The target is a head GIN domain-containing protein from Robertkochia.

Target sequence, possibly a single domain of the protein: MKNFMLAGIALLSLNLGHAQWWGGEKVKGNGEMTSKTVSTEPYDKVSVAGSFQVFLTEGSEGMISIDAESNLIPHIEVEAKNGKLKIGTEDGYDLRPSSGKKITIRVPVEELSEVSLAGSGDLVSETVLKGDHVEFNLAGSGDMSIKTDAKKVAANLAGSGDINLEGAAEWLDCNIAGSGDIDAYNLKAMDVEANIAGSGDVMVTCNGQLNANIVGSGDVIYQGEPSKEKSSSLGSGDIKKRTR

Starting nanobody binder, numbered sequentially along the chain: QVQLVETGGGLVQTGGSLRLSCKASGRTSSIKSMGWFRQAPGKERDFVAKILVSFGITTYADSVKGRFTISRDNASNMVYLLMNNLKPEDTAVYYCAASRKLFLGGFREELYAYWGQGTQVTVSS

In silico complex, binder last:
């Protein structure tokens, strides 16, 4: 138990700590909003690091839209390589939008297997994400809100941000390390696995087998009619049915 | 702390229009969603419409789709509900609500941490 928590925290802290260690040159936004389009190769995985506002949109892959202050845009990196789209800040820079301004990125998607968000930005799916196996990874304090319809859905959360899932899945796998929440009440799932290390909550709809494991004070709260429940809790956290 | 104040309610005839306004004040930078609920006499409070503040994505209850439009003005911290083609069944107290959470659905009241005091809308036949 302790080794799992320490290893998990160390892994995710290394990713976030790497971005923070360099500090970088602070670039304050100039107030002059503009747009840029970046052409990329096709991708089935999307990784975003930074304080960006990200739309996953319907459309043809490879035309990434960036809306930001004109002096920030040159420092936003967009590259697709080996099927993975990476969006981040140029090494050595710390981007500071002007008050009330945001860096907004629109990513058209056709088929995805993975969406990863690191930092304090937010991501929403404007379209229903479909596939056999779709994985959502959140590290930090940002939020994801996703519509998905897939056979297998995984949600992995490290930190204090939140993941909201809507739609349907045959299998749902939820994992929390930290204090953030996974709210999947509006995702109709058959089989569910929920694992919490910390104080965050997992909220699910389950109509098949429910397997829930907690270390800490977070709760697993379910609705639906599970056919079988297997649970364990070390600490003050509970596995409980939602009261209506 | 976030405070929400609704204005724009009143009496209107069937087929008429009203625009409700909601001003948010306080620590509004924490707000990710804002919306409208309504409560008719003797009924439960029902979802009407929601907007994701930063993303601009809107969600509507089926009963108001095509007739109501939610919008926002970032400069003034205002959210509006334009209600067209009003019907007697739209009569209710309308509440503005706000959430610190990012979510695409809209009808779960427990997601909204902040509520206004409400404004009456009455649609006469």

All structures and binding outcomes here are computed predictions, with no experiments behind them.

## Trial 1: Positions 103 and 111

How does F103->Q + L111->I alter the way the binder recognises the target?

Result: Predicted recognition improves, and both changes are kept. Binder Q103 rests against target N164, as the phenylalanine did, and its amide adds a hydrogen bond to target D183. Binder position 111 loses only a faint contact with that aspartate. The new bond is a plausible reason for the gain, though the two changes arrive together.

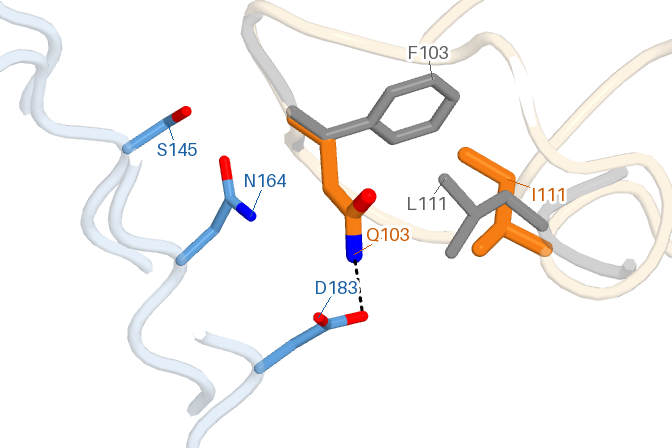
F103->Q + L111->I, with old side chains in gray, new ones in orange, and target S145, N164 and D183 in blue. Only one of the repeated predictions is pictured each time, with dashes for its possible hydrogen bonds; only those that persist from model to model count as bonds in the text.

## Trial 2: Positions 54 and 55

Is S54->I + F55->Y predicted to improve on the best design so far?

Result: No, it is a large step backward. Binder S54 had a backbone hydrogen bond to target Q53, while binder F55 lay against target Q53, F55, D122, L123 and V124. The variant has no reliable modelled pose. Extra bulk at 54 or the new hydroxyl at 55 may disturb the fit.

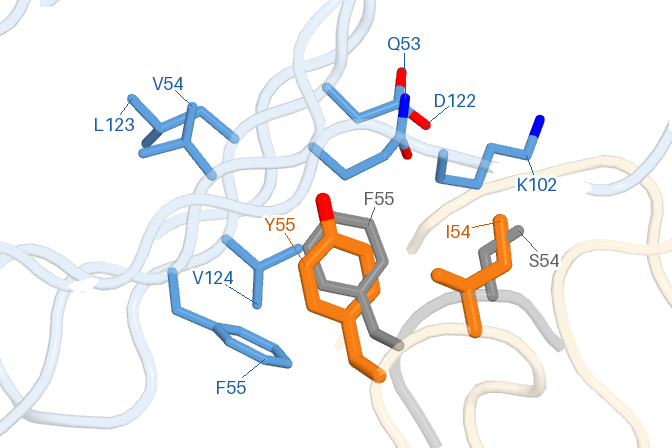
S54->I + F55->Y beside target Q53, F55, K102 and V124.

## Trial 3: Positions 55 and 103

What does F55->S + Q103->Y do to affinity for the target?

Result: It sharply lowers predicted affinity, and the binder cannot be placed with confidence. Serine is probably too small to cover target F55 and V124 as the ring did, and tyrosine replaces the amide that bonded to target D183. Either change could be responsible.

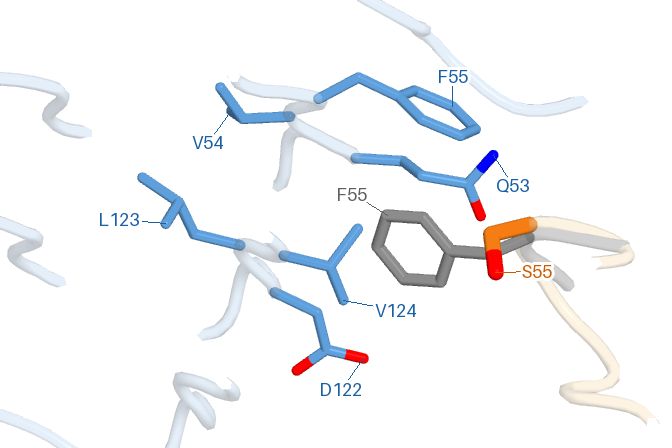
F55->S laid onto the earlier pose, near target Q53, F55 and V124.

## Trial 4: Positions 102 and 108

Does L102->Y + R108->M outperform the best design so far?

Result: No, it is predicted to underperform badly. Binder L102 sat among target D122, V124, D143 and S145, and binder R108 formed a salt bridge with target D183. Tyrosine may crowd the first site, and methionine has no charge for the second, but there is no trustworthy pose to check either idea.

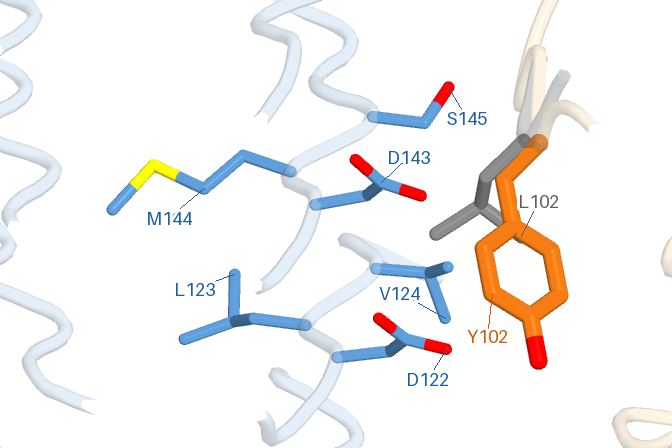
L102->Y laid onto the earlier pose, among target D122, V124, D143 and S145.

## Trial 5: Positions 107 and 108

How does F107->P + R108->F affect recognition of the target?

Result: Predicted recognition becomes much worse. Binder R108 paired with target D183 and leaned on Y185, whereas F108 lies against target N186. Losing the salt bridge is a likely cost. Binder position 107 makes no lasting contact in either form, although proline could reshape the loop.

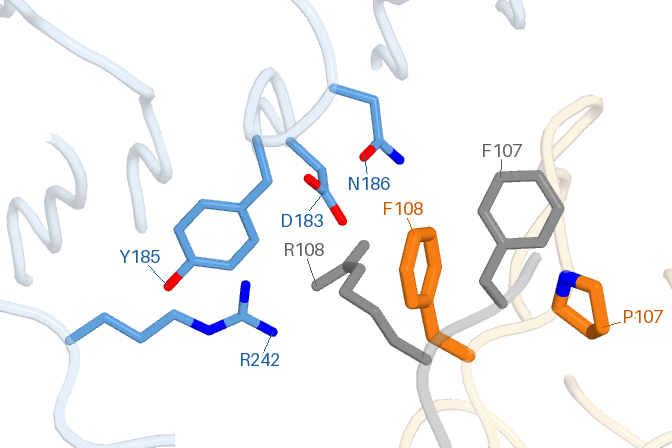
F107->P + R108->F with target D183, Y185, N186 and R242.

## Trial 6: Position 54

Is S54->Q expected to be an improvement on the best design so far?

Result: No, it is a step backward. Binder S54 touched target K102 and bonded through the backbone to target Q53, but glutamine only grazes them. A new contact between binder I57 and target V124 does not compensate. A small residue seems to fit this part of the binder's CDR2 loop better.

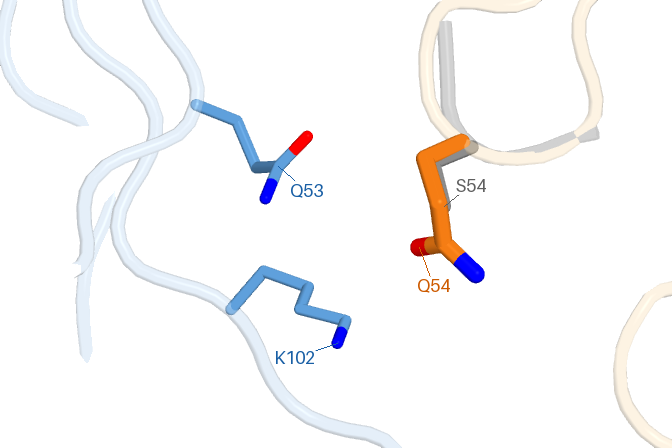
S54->Q next to target Q53 and K102.

## Trial 7: Position 104

What happens to affinity with L104->N?

Result: Predicted affinity rises, and this becomes the best design so far. Binder L104 lay along target S145, I146 and K147. Asparagine keeps the backbone hydrogen bond to target S145, settles against V124 and adds a hydrogen bond to the backbone of S125. Giving that target backbone a polar partner, which a leucine side chain cannot be, probably explains the gain.

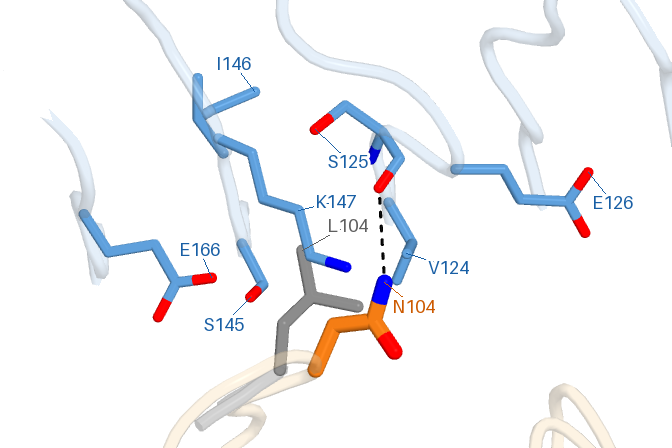
L104->N with target V124, S125, S145, I146 and K147.

## Trial 8: Position 111

Does I111->L bind the target better than the best design so far?

Result: No, predicted binding is on par, so I111 stays. Both of these similarly sized hydrophobic residues only brush target D183. Elsewhere, binder Q103 switches its hydrogen bond from target D183 to E166, and binder S54 loses its backbone bond to target Q53, with no clear net effect.

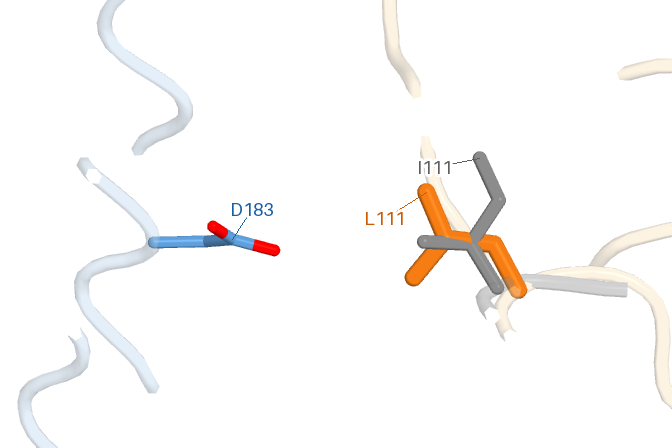
I111->L near target D183.

## Trial 9: Positions 55 and 110

How does recognition respond to F55->L + E110->F?

Result: Predicted recognition worsens greatly, and no dependable pose emerges. Binder E110 formed salt bridges with target R242 and R244, which phenylalanine cannot do. The binder also gives up the aromatic ring that covered target F55 and V124. Both losses may matter.

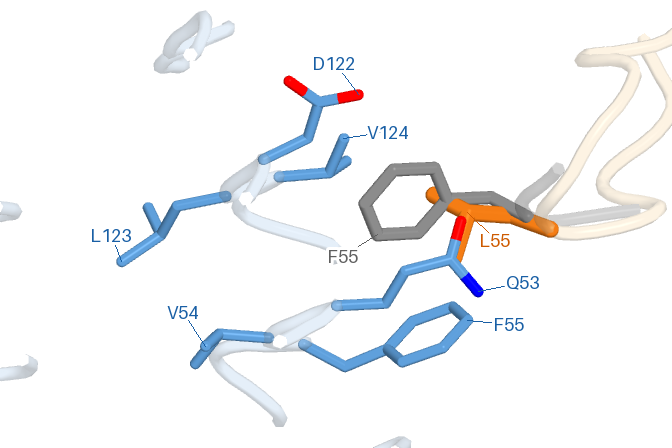
F55->L laid onto the earlier pose, beside target Q53, F55 and V124.

## Trial 10: Positions 105 and 108

Is G105->D + R108->Y predicted to be an advance on the best design so far?

Result: No, it is a major setback. Binder G105 only skimmed target K147 and E166. Aspartate gains a hydrogen bond to target N186 but brings a negative charge close to E166. Binder Y108 loses the salt bridge to target D183, and binder N104 slips off target V124. Poorer charge pairing at both changed positions is a reasonable explanation.

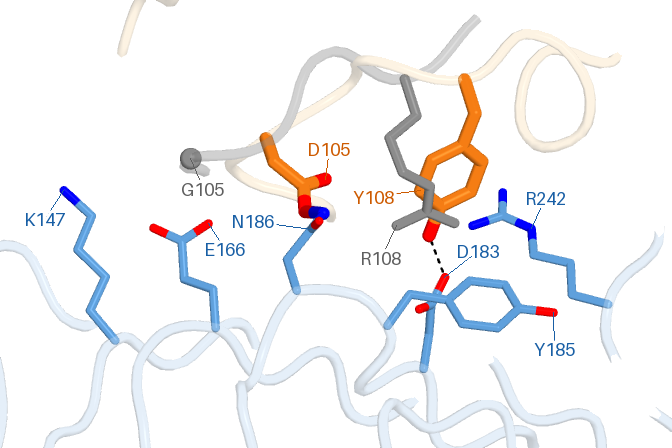
G105->D + R108->Y with target E166, D183, Y185 and N186.

## Trial 11: Positions 106 and 111

What does G106->P + I111->L do to affinity?

Result: It raises predicted affinity, and both changes carry forward. I111->L alone was neutral, which points to the proline. Binder G106 lightly touched target E166 and N186, and P106 merely grazes E166, so direct contact explains little. Proline may instead stiffen the CDR3 loop in a useful shape. Binder Q103 now rests on target E166 and bonds to it in place of D183, while binder S54 loses its backbone bond to target Q53 and its packing against K102.

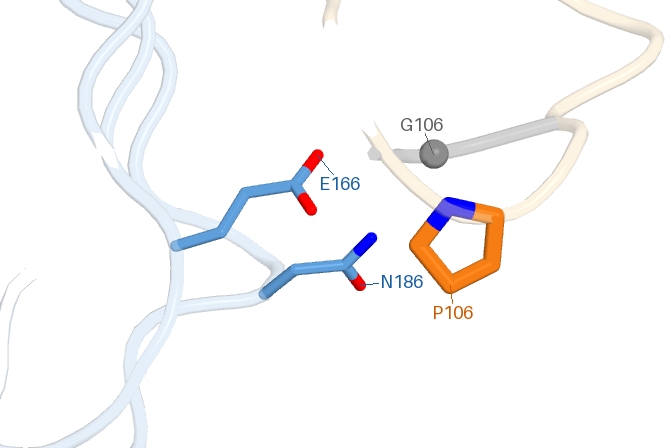
G106->P beside target E166 and N186.

## Trial 12: Positions 55 and 57

Does F55->R + I57->M beat the best design so far at binding the target?

Result: No, it is predicted to fall far short, and its placement is uncertain. Binder F55 and I57 both pressed against target F55, with the binder's ring also reaching target V54, L123 and V124. Charged arginine probably suits this largely hydrophobic patch poorly, though methionine may contribute.

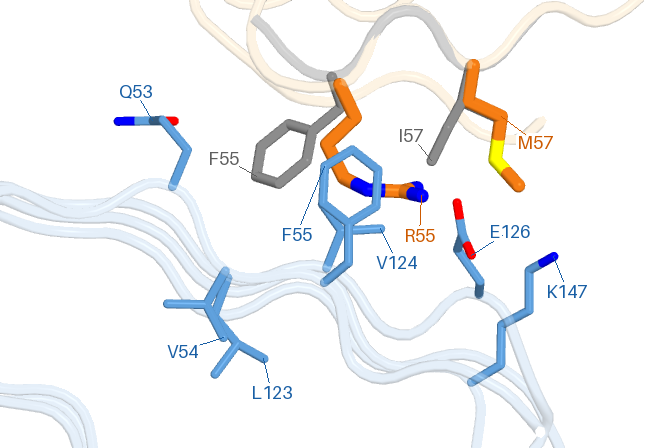
F55->R + I57->M laid onto the earlier pose, with target Q53, F55, V124 and E126.

## Trial 13: Positions 55 and 106

How does F55->L + P106->S alter recognition of the target?

Result: Predicted recognition worsens. Binder L55 still meets target Q53, F55 and V124, but no longer V54, D122 or L123. Binder S106 gains a backbone hydrogen bond to target E166, while binder Q103 stops packing there. Reduced coverage, a looser loop or both could account for the decline.

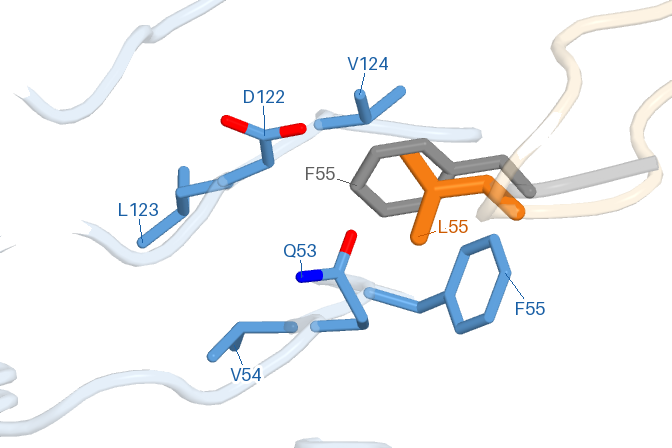
F55->L with target Q53, V54, F55, D122, L123 and V124.

## Trial 14: Position 108

Is R108->T predicted to improve on the best design so far?

Result: No, it is a long step backward. Short, neutral threonine loses the salt bridge to target D183 and the contact with Y185, and binder Q103 lets go of target E166. This single change suggests that arginine's reach and charge outweigh any repulsion from nearby target R242.

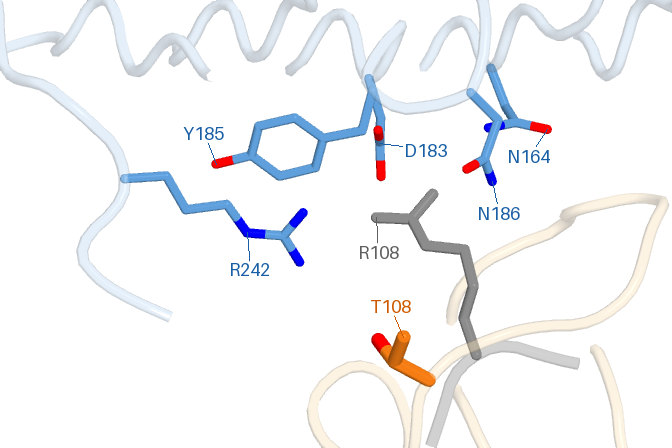
R108->T near target D183, Y185 and R242.

## Trial 15: Positions 57 and 103

What is the effect of I57->Y + Q103->F on affinity?

Result: Predicted affinity drops steeply. Binder Y57 keeps the contact with target F55 and adds E126. Binder F103, however, loses glutamine's hydrogen bond to target E166 and only brushes S145 and N164. That fits a preference for an amide on this polar surface, but the tyrosine's role cannot be separated out.

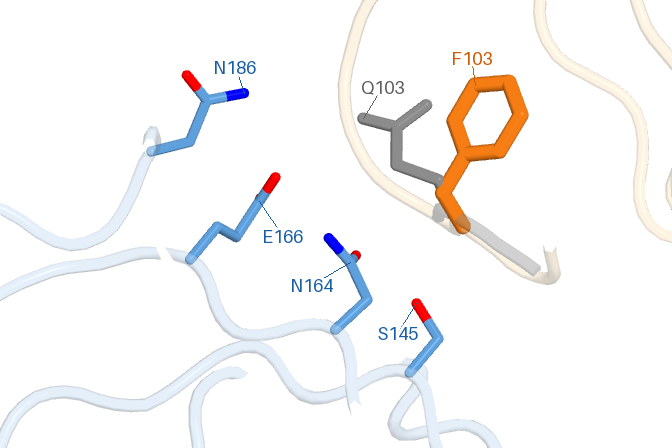
Q103->F with target S145, N164 and E166.

## Trial 16: Positions 57 and 102

Does I57->G + L102->P outperform the best design so far?

Result: No, its predicted binding is far weaker, with no convincing pose. Glycine removes the side chain that met target F55. Proline replaces a leucine nestled among target D122, V124, D143, M144 and S145, and may also distort the binder's backbone. Lost packing at either site could be the cause.

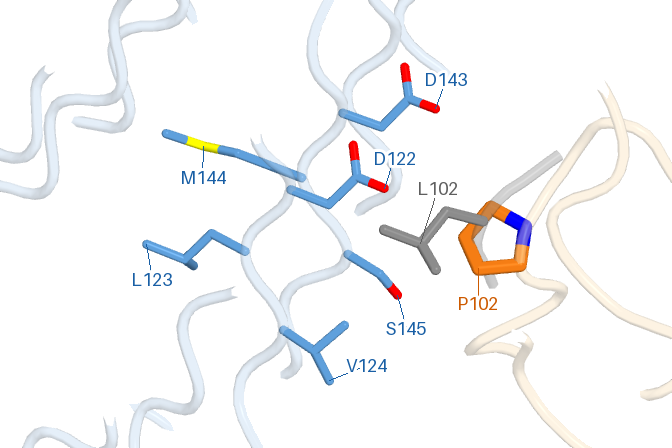
L102->P laid onto the earlier pose, among target D122, V124, D143, M144 and S145.

## The final design

The best design overall comes from trial 11 and is predicted to bind far better than the start. It carries F103->Q + L104->N + G106->P, with position 111 back at its original leucine.

Final sequence: QVQLVETGGGLVQTGGSLRLSCKASGRTSSIKSMGWFRQAPGKERDFVAKILVSFGITTYADSVKGRFTISRDNASNMVYLLMNNLKPEDTAVYYCAASRKLQNGPFREELYAYWGQGTQVTVSS

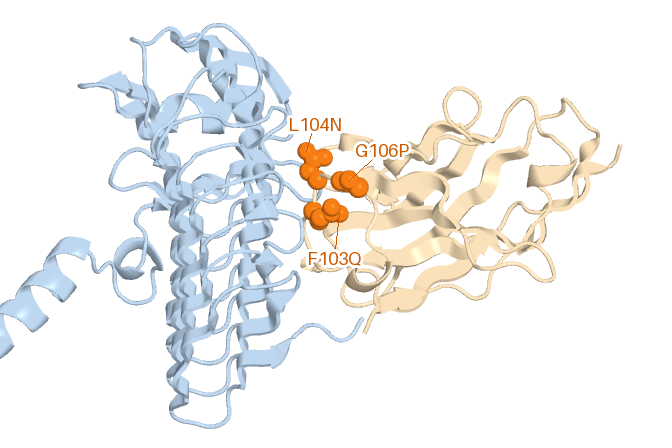
The final complex, with the target in pale blue, the binder in pale orange, and side chains that differ from the start as orange spheres.

## What this target wants

The predictions favor hydrophobic packing around target F55 and V124, supplied by binder F55, I57 and L102, with a small serine at binder position 54. Every variant that replaces one of those three hydrophobic residues fares worse, although each also carries a second change.

They also favor matched charges. Binder R108, paired with target D183, has the most direct support. The final model also pairs binder E110 with target R242, binder K32 with target D122 and D143, and binder K101 with target D162 and D181, though neither lysine is varied here.

In the binder's CDR3, the predictions favor hydrogen-bonding amides at 103 and 104 and proline at 106, while 111 accepts leucine or isoleucine. They argue against removing the charge at 108 or enlarging 54. More tentatively, they discourage replacing the phenylalanine at 55, putting an aromatic ring at 103, or placing an acid at 105 beside target E166.